A site made mostly of loops poses an awkward chemical problem: exposed backbone groups, small polar side chains, aromatic rings and acids lie close together, and a binder must make up for the water it displaces from each. The target here was such a site on a bacterial flavodoxin, and the binder was a 66-residue minibinder. All structures and changes in binding were computed, and none was checked by measurement.

Target sequence: MAKIGLFYGTQTGVTQTIAESIQQEFGGESIVDLNDIANADASDLNAYDYLIIGCPTWNVGELQSDWEGIYDDLDSVNFQGKKVAYFGAGDQVGYSDNFQDAMGILEEKISSLGSQTVGYWPIEGYDFNESKAVRNNQFVGLAIDEDNQPDLTKNRIKTWVSQLKSEFGL

Starting binder sequence: RRLTELDKIRVIEQAFELVAEHPGSTYTITLTKDYLILDIKLPNGKTLRFMIEVDDYGNVIVYREQ

A model of the two together, with the target as the first chain:
Amino acid sequence: MAKIGLFYGTQTGVTQTIAESIQQEFGGESIVDLNDIANADASDLNAYDYLIIGCPTWNVGELQSDWEGIYDDLDSVNFQGKKVAYFGAGDQVGYSDNFQDAMGILEEKISSLGSQTVGYWPIEGYDFNESKAVRNNQFVGLAIDEDNQPDLTKNRIKTWVSQLKSEFGL
Amino acid sequence: RRLTELDKIRVIEQAFELVAEHPGSTYTITLTKDYLILDIKLPNGKTLRFMIEVDDYGNVIVYREQ
């Protein structure tokens, strides 16, 4: 079993593609297990000391539907001692008041259950008004915007994965 | 929830209403057993991405991925 469990929610495949790129940047499936949350139970998160959580924002600041479906079940997971990193997909121009809100909602929930958030990411280089994913002038995770900044995605993933290797102690 | 055959007609009708709001666009439709995915590529190159489903009360619901 890989040391890192990556759990993502997707309908359109955008977040799945980002998840696959993160796995590749870590060194592949021997390092990172990919799990579509549609095919998982919340209890599957228990298997990993290191987690990566991926969730796109839908509509006006809403969770992707599979994450929404297990949101309450997360209460049954033991997050004590786990390091959890987050990434999200969103549109900072079209939804400038709700950019990456889904990532923020999940981070708030999971950290309230005892996890340690790693993978904080700078807000510099983005142009938005409000986000539930901002804590102390940083994103709680990697903010991806394929609509407005697609050319930055590859280097953002590379930098973030390098950061996570240190924060996970790998 | 799983789409009935009538539900499939309803979500397809909703998808074409969305397409009609964007003249000059191309689009793709993927219909699964549970929902419809609609991608609309606008003339300026931007892609709008939607999921259309039917809720537990039988209402057609449109979601847009940011």

In the starting model, the binder's fourth strand and tail, Y63 to Q66, lay along target residues P56 to N59 and reached target Y95. Binder Y35, I37, R49 and M51 covered the region around target Q11 and T12, while binder K46 and R49 paired with target acids. Every replacement below was in the binder, and each design was built from and compared with the best so far, called the working design.

The first design carried R49M. On the third strand, R49 had rested against target T12 and V14 and formed a salt bridge with D147. The replacement yielded a looser predicted binder and was dropped. No reliable pose emerged. Methionine keeps a long, greasy chain but has no charge, so losing the salt bridge was a plausible cause.

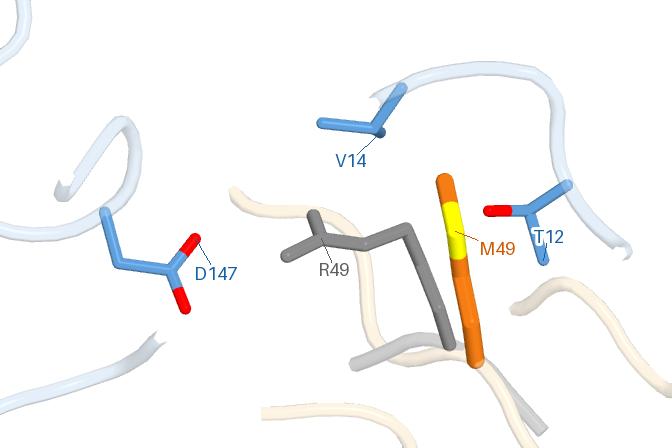
R49M near target T12, V14 and D147, with the old side chain gray, the new one orange and target residues blue. Each close-up shows one of several predicted models, with close polar atoms joined by dashes; the text counts only contacts that most of the models share.

Design 2 combined Y63K and R64Y on the fourth strand. Y63 had leaned on target W58 and N59, while R64 had hydrogen-bonded to target N59 through its backbone and also to Y95. With this pair, the modelled interaction was reinforced, and both were carried forward. K63 touched the same neighbors. Y64 kept the backbone bonds and lay against target N59 and Y95, and binder Q66 gained a hydrogen bond to target N98. The new ring contact may have helped, though the pair's effects could not be separated.

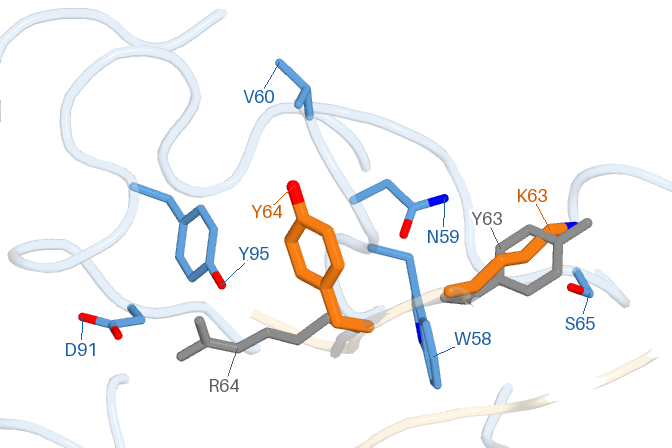
Y63K and R64Y with target W58, N59 and Y95.

Design 3 tried Q66N at the binder's C-terminus. Q66 had made backbone hydrogen bonds with target T57 and D91, touched T57 and Y95, and hydrogen-bonded to N98 and the N59 backbone. Predicted binding was improved, and N66 joined the working design. It kept everything except the bond to N98, so the contacts did not explain the gain. Perhaps a shorter amide gives up less freedom on binding.

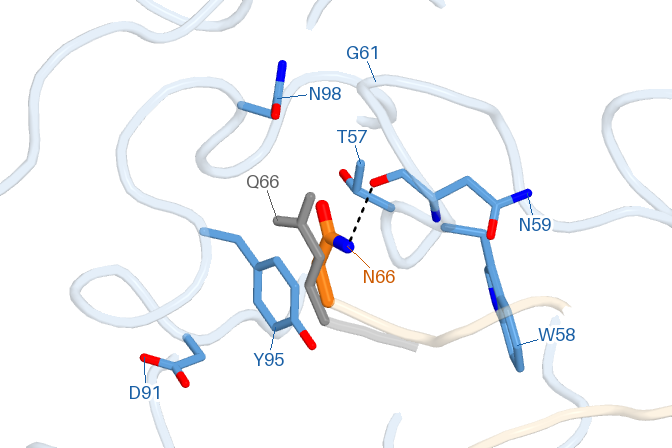
Q66N among target T57, N59, D91, Y95 and N98.

Design 4 made Y64H, changing the ring that lay against target N59 and Y95. According to the prediction, this made the binder worse at holding the target, so tyrosine stayed. H64 retained the same contacts, including the backbone bonds, and binder N66 added one with target W58. The contacts offered no explanation, although a smaller, more polar ring might cover Y95 less well.

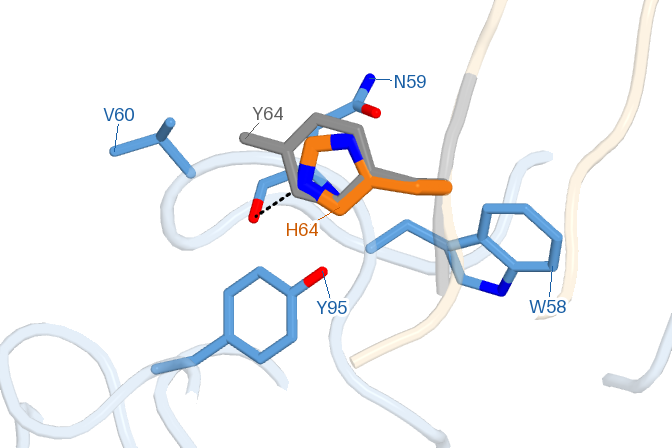
Y64H beside target N59 and Y95.

Design 5 paired R49K with E65R. In the working design, R49 touched target T12 and V14, while E65, just past the fourth strand, hydrogen-bonded to T12 and nestled against T12, P56 and W58. In brief, the predicted result was much worse, and neither was kept. The binder could not be placed with confidence. Reversing the charge at 65 looked the harsher change, but lysine also lacks arginine's broad, flat tip.

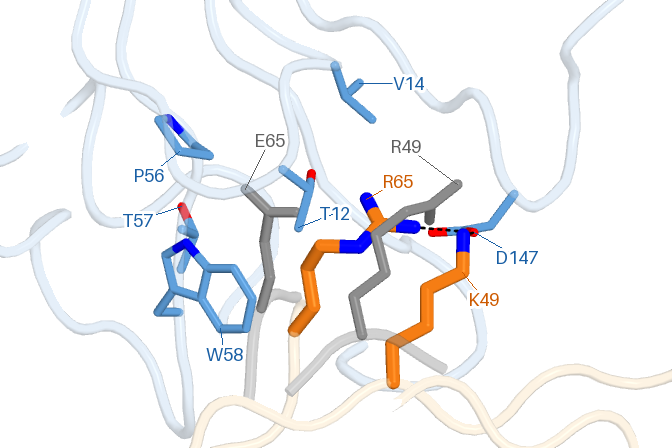
R49K and E65R near target T12, V14, P56, W58 and D147.

Design 6 introduced Y64F and E65D, altering the ring against target N59 and Y95 and the acid bonded to target T12. Carrying both, the binder formed a far weaker predicted interaction than the working design, and they were discarded. No dependable pose remained. Each change was small, a lost hydroxyl and a lost methylene. Aspartate may have fallen short of T12, but it was not tested alone.

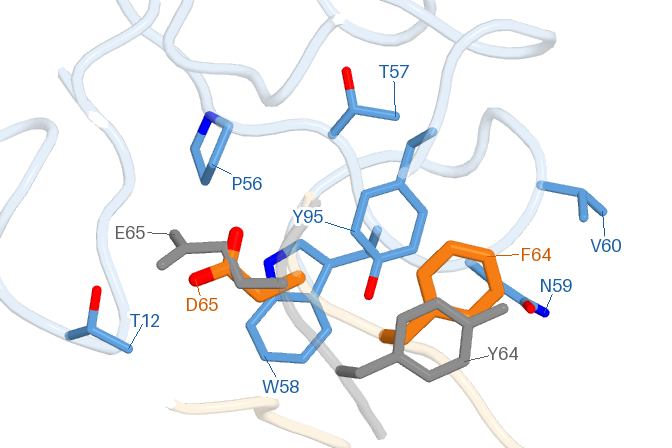
Y64F and E65D with target T12, P56, W58, N59 and Y95.

Design 7 combined E65W and N66Q. E65 had sat among target T12, P56 and W58, and N66 had contacted target T57, N59, D91 and Y95. The pair yielded a much looser predicted binder and was set aside. It had no trustworthy pose. Since restoring Q66 simply recreated design 2, which did have a pose, this loss pointed to tryptophan, probably too bulky or too poor a partner for T12.

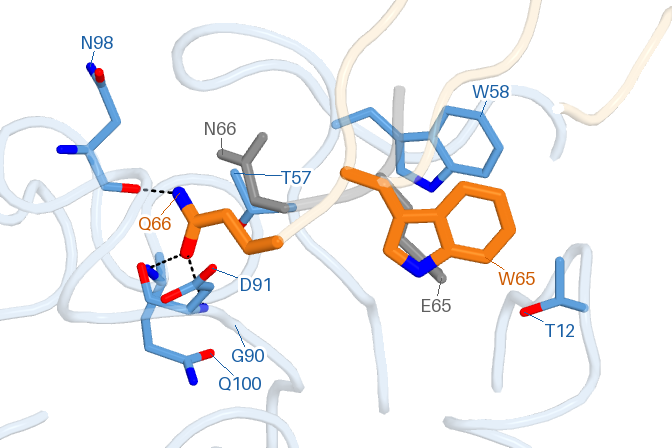
E65W and N66Q near target T12, T57, W58 and D91.

Design 8 made D39K and K46R. On the second strand, D39 had no lasting target contact, while K46, on the third, formed salt bridges with target D91 and D147. Through these replacements the computed interaction was reinforced, and both entered the working design. K39 touched target T12 and hydrogen-bonded to its backbone, and R46 bridged to D91 alone. The new bond may have helped, as may exchanging an acid for a base near an acidic protein, but neither replacement was isolated.

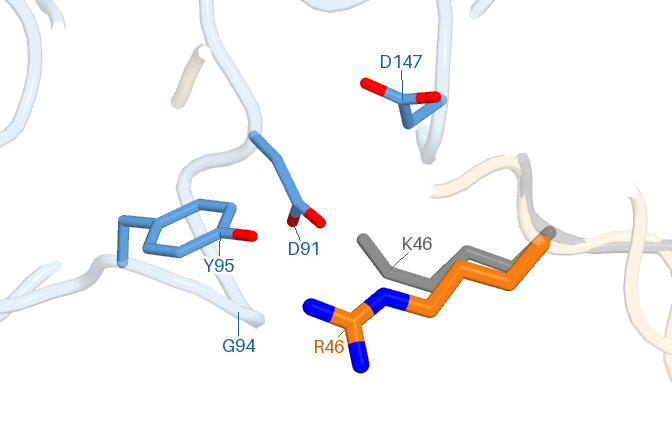
K46R with target D91 and D147.

Design 9 tried R49A and Y64D. R49 had contacted target T12, V14 and D147, and Y64 had covered target N59 and Y95. Predicted binding was severely impaired, and both were rejected. A49 only grazed T12 and W58, with no salt bridge. D64 hydrogen-bonded to Y95 and still touched it, but held N59 less extensively. Elsewhere, binder E65 lost target P56, while binder Y35 gained a bond to target Q11 and binder N66 met target W58. These additions apparently could not offset the loss of two large side chains.

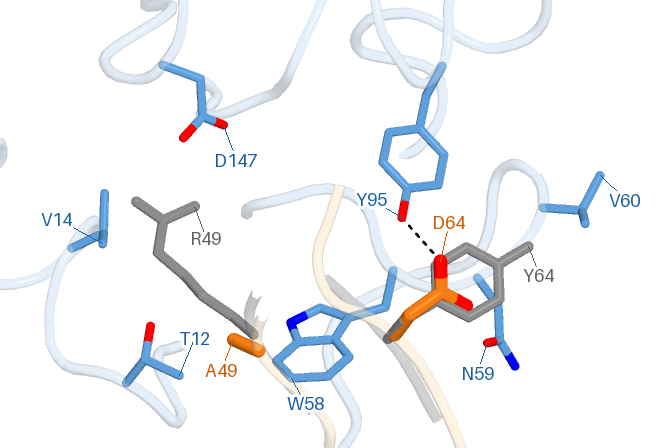
R49A and Y64D with target T12, V14, N59, Y95 and D147.

Design 10 paired K39P with E65Q. Both old residues had hydrogen-bonded to target T12, and E65 also touched P56 and W58. According to the prediction, the binder became worse at holding the target, so the working design stood. Q65 reproduced the glutamate's contacts, whereas P39 made no stable ones. Proline also lacks the backbone NH that strands use for pairing, so it was a reasonable suspect, though the lost charge at 65 may have mattered too.

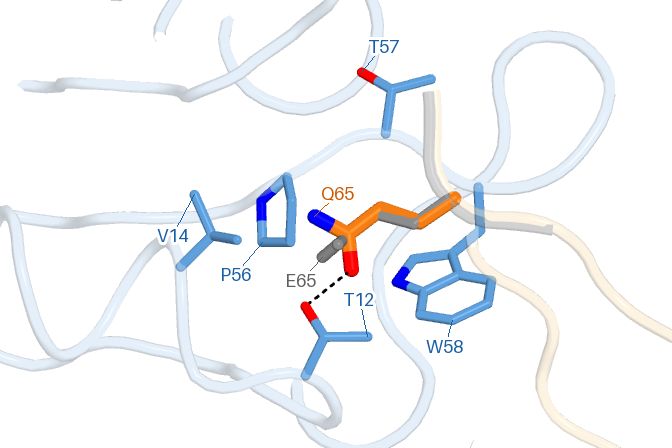
E65Q beside target T12, P56 and W58.

Design 11 combined Y64E and E65Q, replacing the ring on target N59 and Y95 and the acid among target T12, P56 and W58. The predicted verdict was much worse, and neither was retained. E64 kept the backbone bonds and hydrogen-bonded to Y95, but no longer lay against N59. Q65 held T12 and W58, lost P56 and gained a backbone bond to Y95. Alongside design 9, this suggested that an acid was a poor substitute for the ring at 64, even with a new hydrogen bond.

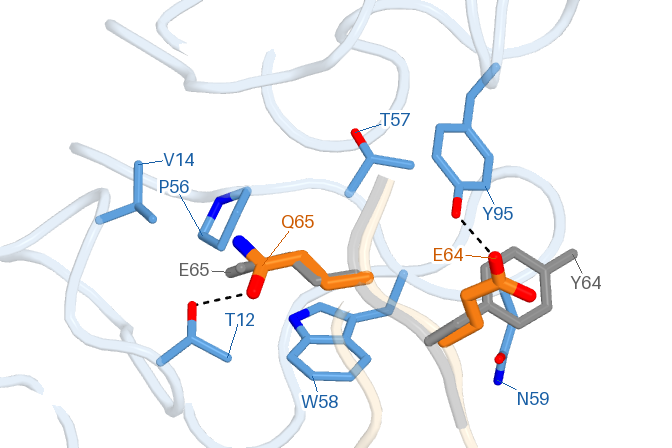
Y64E and E65Q with target T12, P56, W58, N59 and Y95.

Design 12 made E65F alone, at the residue that bonded to target T12 and touched P56 and W58. Carrying it, the binder formed a far weaker modelled interaction, and glutamate stayed. No convincing pose was found. A phenyl ring might seem suited to proline and tryptophan neighbors, but it is wider than glutamate and cannot accept a hydrogen bond from the threonine. This spot appeared to need a slender, polar group.

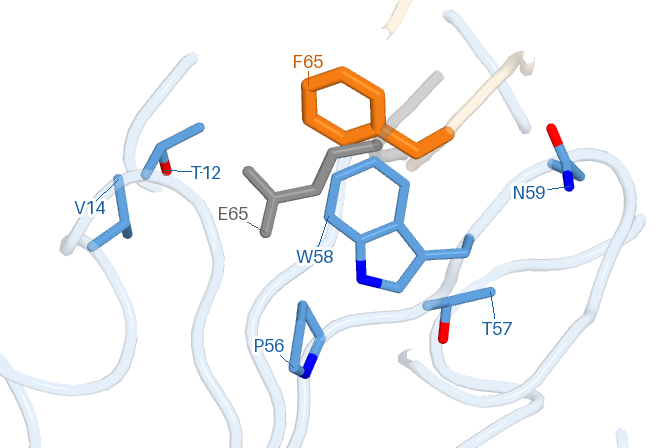
E65F near target T12, P56 and W58.

Design 13 introduced Y64R and E65A, again changing the ring against target N59 and Y95 and the acid bonded to target T12. Together they yielded a much looser predicted binder and were dropped. The pose was too uncertain to interpret. R64 had been compatible with the starting pose, which cast suspicion on alanine, a side chain too short to fill the glutamate's place and unable to hydrogen-bond.

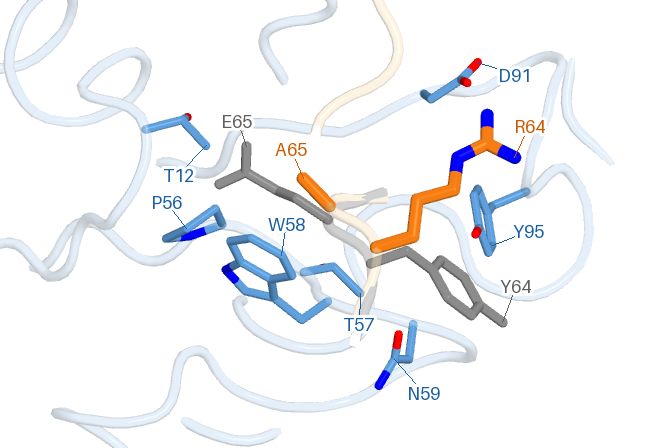
Y64R and E65A with target T12, P56, W58, N59 and Y95.

Design 14 tried V62T and K63G on the fourth strand. V62 had only brushed target N59, while K63 rested on W58 and N59. The predicted interaction was essentially undisturbed, and the working design was left as it was. T62 had no persistent contact, G63 just skimmed W58 and N59, and binder I37 picked up target T12. The side chains at 62 and 63 therefore seemed to contribute little.

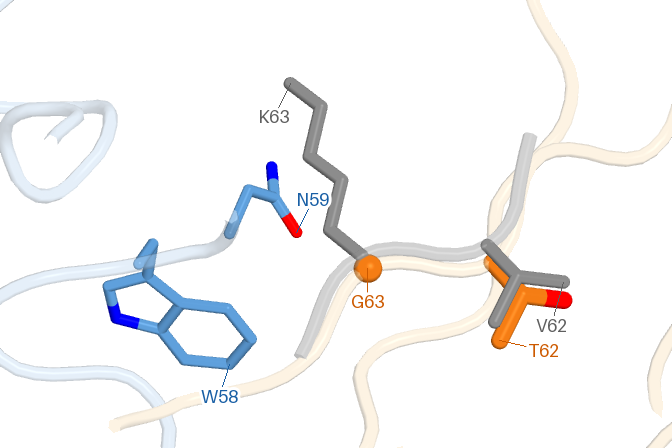
V62T and K63G beside target W58 and N59.

Design 15 paired Y35P with E65K. Y35, in a loop, had leaned on target Q11, and E65 had contacted target T12, P56 and W58. Computed binding was greatly impaired, and both were discarded. No pose could be trusted. As in design 5, a base had replaced the acid that bonded to T12, although proline could also have distorted its loop.

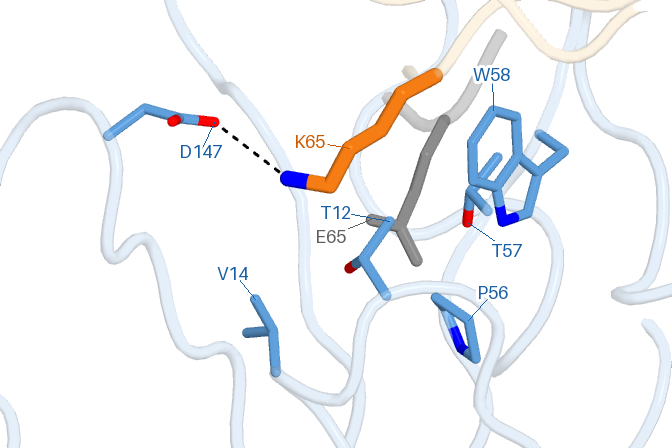
E65K near target T12, P56 and W58.

Design 16 made Y64L and N66W. Y64 had covered target N59 and Y95, while N66 had bonded to the backbones of target T57 and N59 and touched T57 and Y95. According to the prediction, the binder became far worse at holding the target, and neither was kept. It lacked a credible pose. Leucine offers no flat ring, and tryptophan may have crowded a place where a small amide fitted, so either could have been responsible.

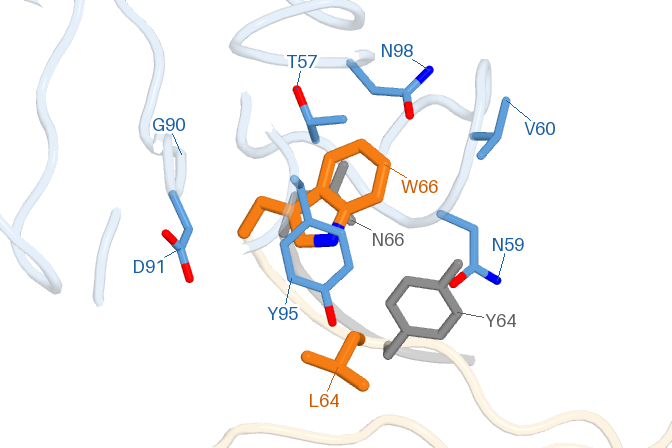
Y64L and N66W with target T57, N59 and Y95.

Design 17 combined R49M and E65D. R49 had touched target T12 and V14 and paired with D147, and E65 had bonded to target T12 beside P56 and W58. In short, the prediction was much worse, and the pair was rejected. Again no reliable pose emerged. R49M alone had already cost the starting binder its pose, so this result could not show how much the shorter acid contributed.

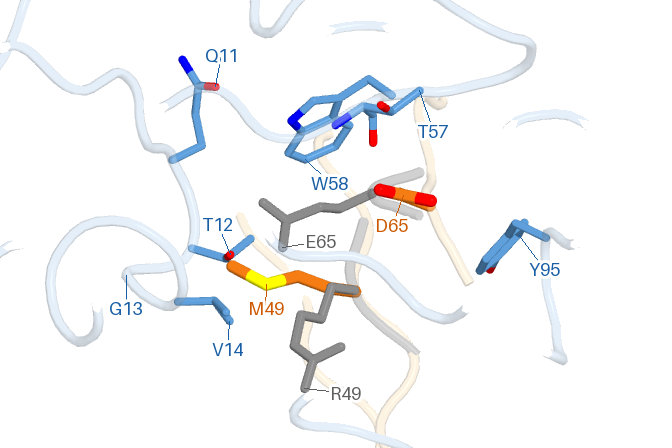
R49M and E65D, with the variant laid onto the earlier design's pose, near target T12, V14 and W58.

The best overall was design 8, carrying D39K, K46R, Y63K, R64Y and Q66N. It was predicted to bind far better than the starting binder, with a confidently modelled interface.

Final binder sequence: RRLTELDKIRVIEQAFELVAEHPGSTYTITLTKDYLILKIKLPNGRTLRFMIEVDDYGNVIVKYEN

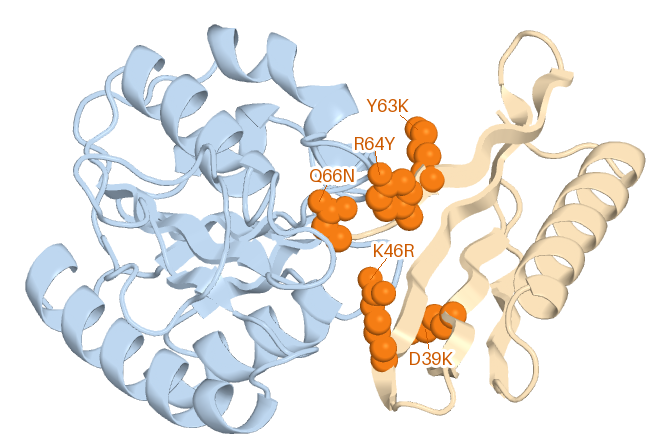
The final complex, with the target pale blue, the binder pale orange and side chains that differ from the start as orange spheres.

For this target, the predictions favored an interface built on binder positions 64 to 66 and 49. They favored tyrosine at 64, with its ring against target N59 and Y95 and its backbone bonded to N59. At 65 they favored glutamate, long enough to bond to target T12 and slim enough to lie beside P56 and W58. Glutamine could make those contacts, but appeared only in designs that fared worse. At 66, asparagine was preferred to glutamine along the target's T57 to N59 loop, and at 49, arginine spanned target T12 and V14 to reach D147.

Around that core, the predictions favored K39 against the target's T12 backbone and R46 against target D91, on the evidence of the two together. Binder Y35, I37 and M51 covered target Q11, though their individual worth was not established, while positions 62 and 63 appeared tolerant. The computed results argued against removing the arginine at 49 or putting an aromatic ring at 65. Less firmly, since these came in pairs, they disfavored basic or short side chains at 65, acids at 64, bulk at 66 and proline at 35 or 39.